The starting design is a 122-residue nanobody that sits against a largely helical surface of its target, a YafQ family toxin from a type II toxin-antitoxin system in Weissella.

Target sequence: MYEIKFSKRFLKDIDNLQFDFNLSQQEIRMAKNEIFDAVDMLAENGTLPAEYFDHELKERPWVGFNEFHVFSDLLVVYFRIDAKQRIRMVRIRNHSNLRQGEE

Starting nanobody: QVQLVESGGGSVQPGESLRLSCQASGRIYDLNSVAWYRQAPGKQRELVARIFRRGITNYGDSAWGRFTISRDNTRNTVYLQMTSLNVEDTAVYYCNGRRVSYGDVPEIIDYWGRGTQVTVSS

A model of the two together, with the target as the first chain:
Amino acid sequence: MYEIKFSKRFLKDIDNLQFDFNLSQQEIRMAKNEIFDAVDMLAENGTLPAEYFDHELKERPWVGFNEFHVFSDLLVVYFRIDAKQRIRMVRIRNHSNLRQGEE
Amino acid sequence: QVQLVESGGGSVQPGESLRLSCQASGRIYDLNSVAWYRQAPGKQRELVARIFRRGITNYGDSAWGRFTISRDNTRNTVYLQMTSLNVEDTAVYYCNGRRVSYGDVPEIIDYWGRGTQVTVSS
């Protein structure tokens, strides 16, 4: 089981979901549910099911970080430290689909 | 905060089946996942099965092929259906609920029931 840490920036990203993604209150609740369901699976398994499209990031500044999808347009960035059985939740970013789903 | 109450334990003979139930004081769907753990005398507590809110399931090695976890949100209950029981399945079975909260000090919170005894003996 992995210990989960939440960075201050991740928590700020959570608080800004409405402004960053133009989401309704219901959509914010659904996004949080999906994000924290994924966090629970990461804590238990260290990995995510295929539908999250979890993958390693290859470009600076994110080399060595992982990213998974929530909906088609939210991207959640985390860093896994296997030697310590620890996962850090780092950022939530938008994606090109944010432009299409912002209504 | 969340109270979990197990039921359905008892004594059975090898080869028989038993269904455990776990009810929550709040909505079971508000938990990110619910699990069954067991602890036999002299052993460490081990995962038997976990069901995540999206319906994805994990099974521990001890449960493989014989046990099924399921959730009924209408009855606010998580079940463990156990089949082909053997003496090594004798243990106290615990319901675990997990909630991932965020805030100023975010945390993973585990809730535990008091357990239900399952005894398999000839």

Numbering runs sequentially along each chain, without an antibody scheme. All structures and outcomes here are computed predictions, and none has been tested experimentally.

The binder's N32, S33, R50, R53, R54 and R98 face an acidic stretch of the target made of E34, D37, D40 and E44, while its F52 lies across target D40, M41 and E44. CDR3 reaches a greasier patch, where binder V100, Y102 and P106 cover target F6, L11, I14 and F36. Each variant is compared with the template, meaning the best design so far.

Adding I108Q to the binder should make binding weaker. I108 in CDR3 only grazes target I4 and A43, yet with glutamine the nanobody cannot be placed reliably. A polar amide may be a poor match for those nonpolar neighbours.

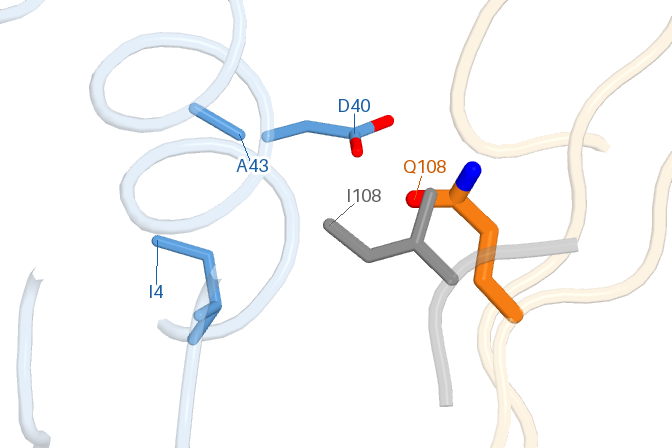
I108Q is shown with the old side chain in gray, the new one in orange, and target I4, D40 and A43 in blue. Throughout, dashed lines are the polar contacts of just the one model drawn; the text follows the consensus of the predictions, so the two can differ.

Against the target, F52I makes for a far worse predicted binder. The CDR2 phenylalanine rests on target D40, M41 and E44, and the isoleucine variant has no dependable binding mode. A shorter, branched side chain probably cannot cover the helix as the flat ring does.

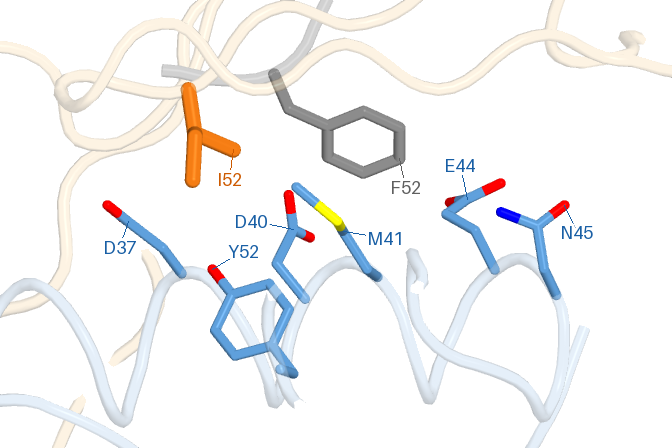
F52I is shown with target D40, M41, E44 and their neighbours.

For binding to the target, Y102M is predicted to be about neutral, and it is not kept. Methionine at this CDR3 position still touches target K32 and F36, but gives up tyrosine's contact with I14 and hydrogen bond to K32. Binder R98 also stops packing against target D40. Hydrophobic bulk may be enough in this template.

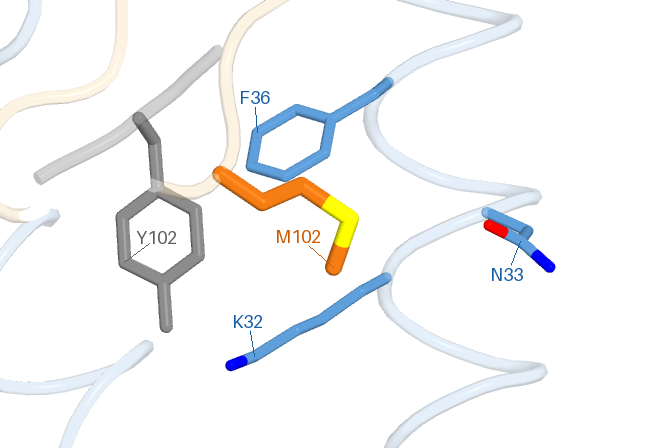
Y102M is shown near target K32, N33 and F36, with the old binder laid onto the new pose.

As a result of R54K, predicted affinity increases, and this becomes the template. The CDR2 lysine keeps arginine's salt bridge to target E34, adds one to E51 and leans on Y52, although binder I56 leaves target M41. Its smaller charged tip may fit more easily between the carboxylates.

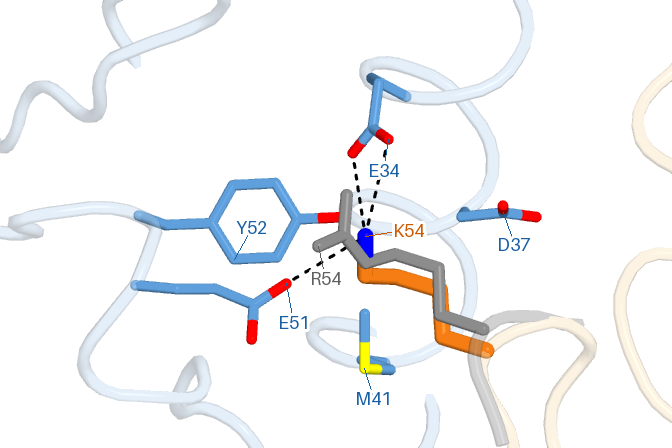
R54K is shown with target E34, E51 and Y52.

The prediction for R98K is a large setback. R98 in CDR3 bridges target D40 and E44 and touches M1, whereas lysine yields no trustworthy complex. Arginine's broad guanidinium group may be better at holding both acids at once.

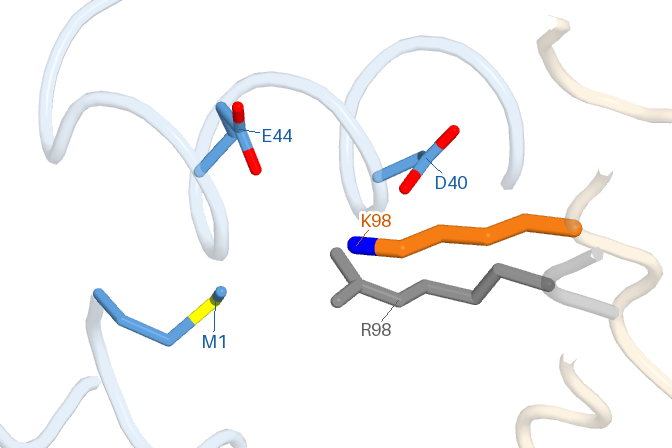
R98K is shown with target M1, D40 and E44.

Adding E107L should tighten binding, so it joins the template. Neither residue at this CDR3 position makes a persistent target contact, and binder R98 loses its contact with target M1, so the contacts do not explain the gain. Removing a negative charge near an acidic surface is one possibility.

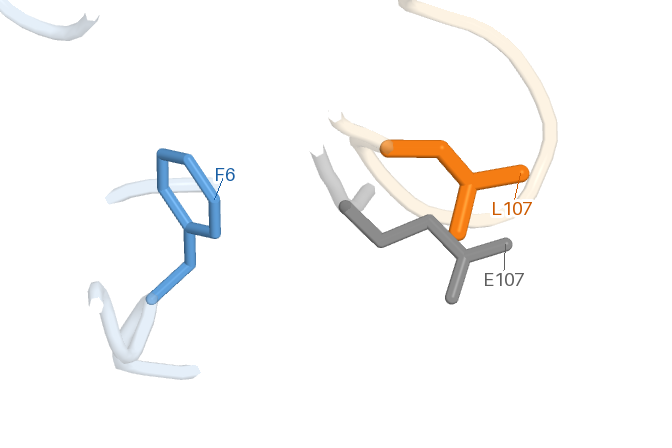
E107L is shown with target F6.

G103L/P106G/I108F makes for a better predicted binder, and all three CDR3 mutations carry forward. Position 103 has no stable contact before or after. P106 lay against target F6 and L11, while glycine only brushes I4, K5 and F6. Position 108 trades target I4 for M1 and A43. Elsewhere, binder R53 gains a hydrogen bond to target N33, and binder Y102 gains target F6 while losing a hydrogen bond it had formed with D15. The loop may settle better on the hydrophobic patch, but no single mutation can take the credit.

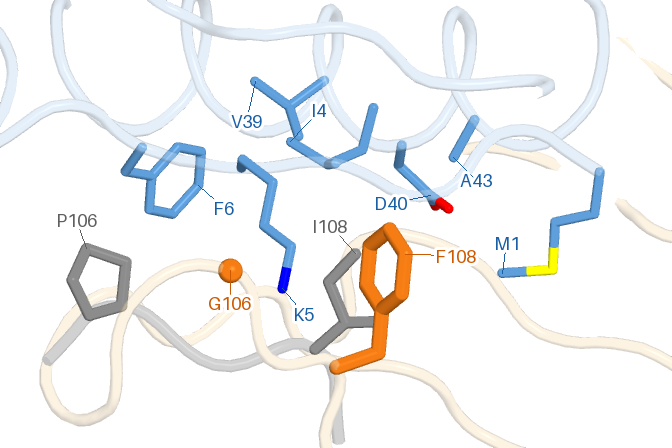
I108F and P106G are shown with target M1, I4, K5, F6 and A43.

For modelled binding, F52L is strongly detrimental. With the ring gone from target D40, M41 and E44, no convincing placement emerges. Leucine fares like isoleucine, which suggests that hydrophobicity alone is insufficient here.

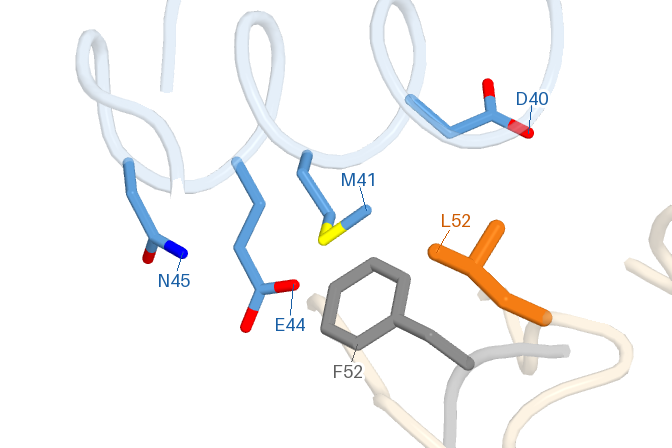
F52L is shown with target D40, M41, E44 and N45.

With F52Y, computed affinity drops sharply. Tyrosine keeps target D40 and M41 but loses E44. Its neighbours rearrange too: binder I56 picks up target M41 and E51, binder K54 shifts its packing from target Y52 to E34, and binder R53 loses its bond to target N33. The site seems to need a ring while having trouble accommodating an extra hydroxyl.

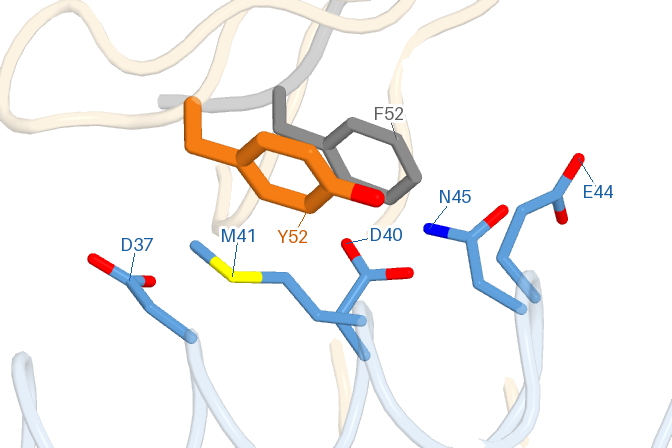
F52Y is shown with target D37, D40, M41 and E44.

The verdict on R98K, tried on the current template, is a predicted setback. Lysine retains the salt bridges to target D40 and E44, but other CDR3 contacts change. Binder Y102 swaps target F6 and L11 for K32, binder V100 leaves target D40, and binder F108 gains target V39. Both lysine variants suggest that arginine's shape matters as well as its charge.

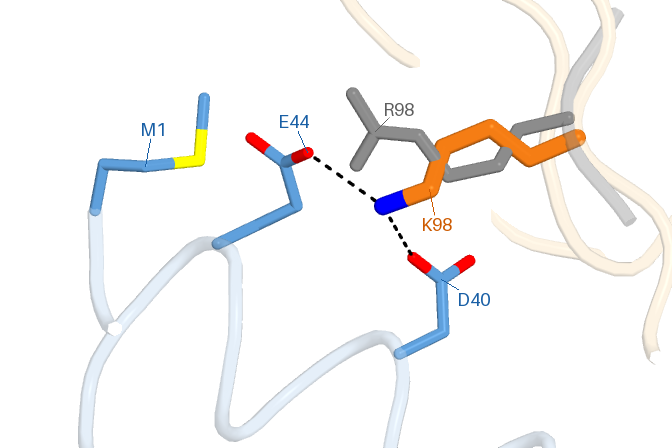
R98K is shown beside target D40, E44 and M1.

Adding S33N should leave binding about the same, so the template stays. This CDR1 serine hydrogen-bonds to target D40 through both backbone and side chain, and asparagine keeps only the side-chain bond. Binder F52 gains target N45, perhaps offsetting the lost links from binder R53 to target N33 and from binder R98 to target D40.

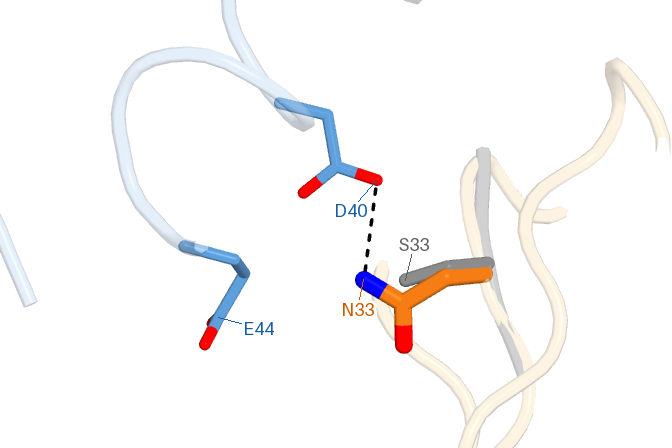
S33N is shown with target D40 and E44.

Against the target, S33R is expected to make a much worse binder. Arginine replaces serine's hydrogen bonds with salt bridges to target D40 and E44, but the nanobody shifts. Binder N32 and V100 lose their packing against target D40, and target N33 bonds to binder Y102 instead of R53. The charge is complementary, but the bulk probably displaces the surrounding interface.

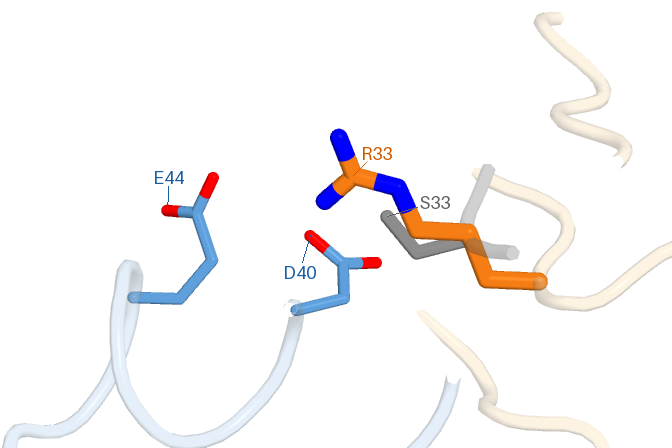
S33R is shown with target D40 and E44.

For predicted binding, N58H is detrimental. Histidine preserves this CDR2 position's hydrogen bond to target N45 and adds contact with E44, while binder R53 loses its bond to target N33. That loss may contribute, but the local contacts offer no clear explanation.

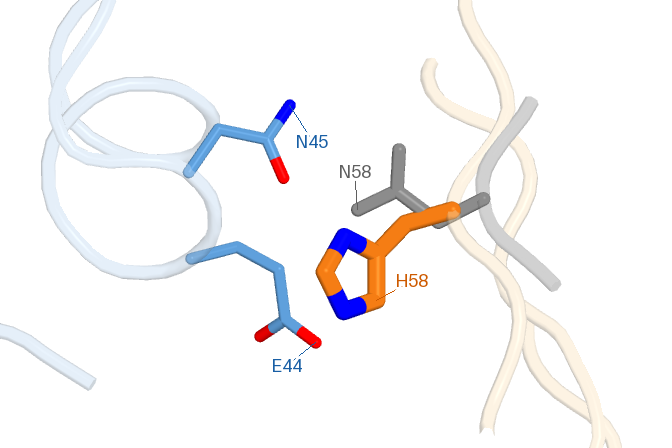
N58H is shown with target E44 and N45.

As a result of D110Y, modelled affinity rises, and the mutation is kept. The CDR3 aspartate had no lasting target contact, and tyrosine only skims target M1, while binder V100 gains target V39. As with E107L, the benefit may come from shedding negative charge, or it may reflect a subtle adjustment of the loop.

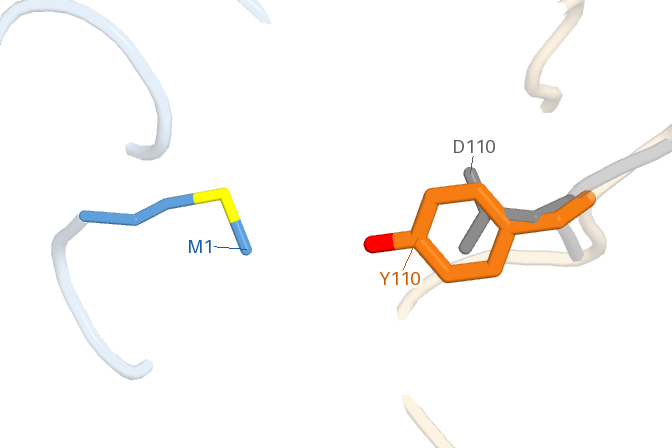
D110Y is shown with target M1.

R53Y/N58F/Y102H amounts to a large predicted setback. In the template, R53 pairs with target D37 and bonds to N33, binder N58 bonds to target N45, and binder Y102 covers target F6, L11, I14 and F36. The variant has no reliable docked arrangement. Losing a charge, an amide and some hydrophobic surface could each hurt, and their effects cannot be separated.

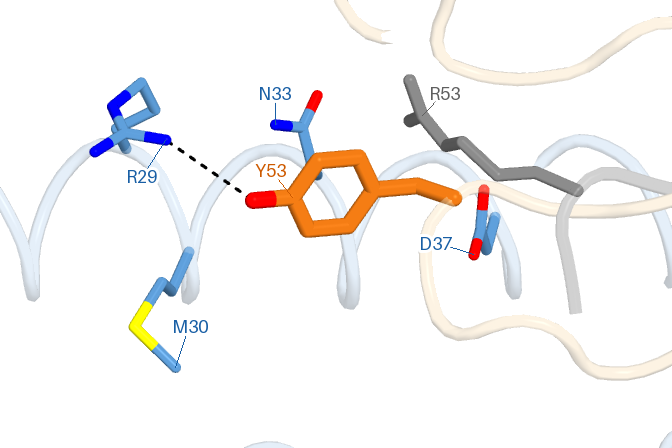
R53Y is shown with target R29, M30, N33 and D37.

Adding S33T should make binding much weaker. The hydrogen bond to target D40 survives, but binder N58, V100 and F108 lose their respective contacts with target N45, V39 and D40. Since the larger asparagine was tolerated in an earlier template, branching close to the backbone is a likelier problem than size alone.

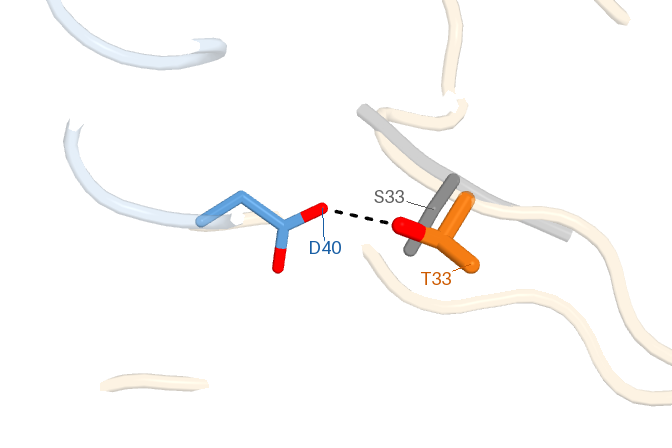
S33T is shown with target D40.

N32G/K54S/Y102F makes for a far poorer binder in the prediction. N32 bonded to target D37 and lay against D40, and glycine hardly reaches either. Serine at 54 gives up the salt bridge to target E34 and contacts with D37 and Y52, merely grazing M41. Phenylalanine at 102 keeps target I14 and F36 but loses F6 and L11, and binder V100 leaves target D40. All three loops lose contacts, so the blame cannot be assigned to one mutation.

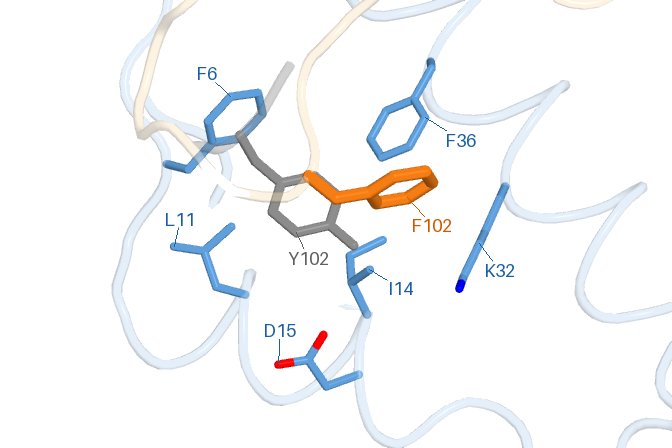
Y102F is shown with target F6, L11, I14 and F36.

The best design overall carries R54K/G103L/P106G/E107L/I108F/D110Y. It is predicted to bind far better than the start, with a confidently modelled interface.

Final nanobody: QVQLVESGGGSVQPGESLRLSCQASGRIYDLNSVAWYRQAPGKQRELVARIFRKGITNYGDSAWGRFTISRDNTRNTVYLQMTSLNVEDTAVYYCNGRRVSYLDVGLFIYYWGRGTQVTVSS

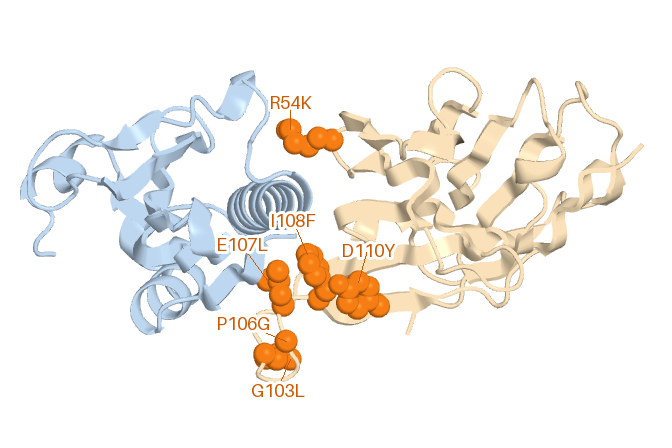
The final complex is shown with the target in pale blue, the binder in pale orange and the mutated side chains as orange spheres.

For this target, the predictions favor a binder that meets the acidic helix with well-fitted positive charges: R50 against target E44, R53 against D37, lysine at 54 against E34, and arginine at 98 across D40 and E44. Among these they favor phenylalanine at 52, serine or possibly asparagine at 33, and the hydrogen-bonding asparagines at 32 and 58. Binder positions 32 and 53 were changed only in combinations, and 50 never, so their roles rest mainly on contacts.

On the hydrophobic patch, the predictions favor nonpolar and aromatic CDR3 side chains. In the final model, binder V100 and Y102 cover the area around target F6 and F36, binder L107 lies on target I4 and F6, and binder F108 reaches target M1 and A43. They argue against acidic residues at binder positions 107 and 110, glutamine at 108, lysine at 98, histidine at 58, threonine or arginine at 33, and aliphatic side chains or tyrosine at 52.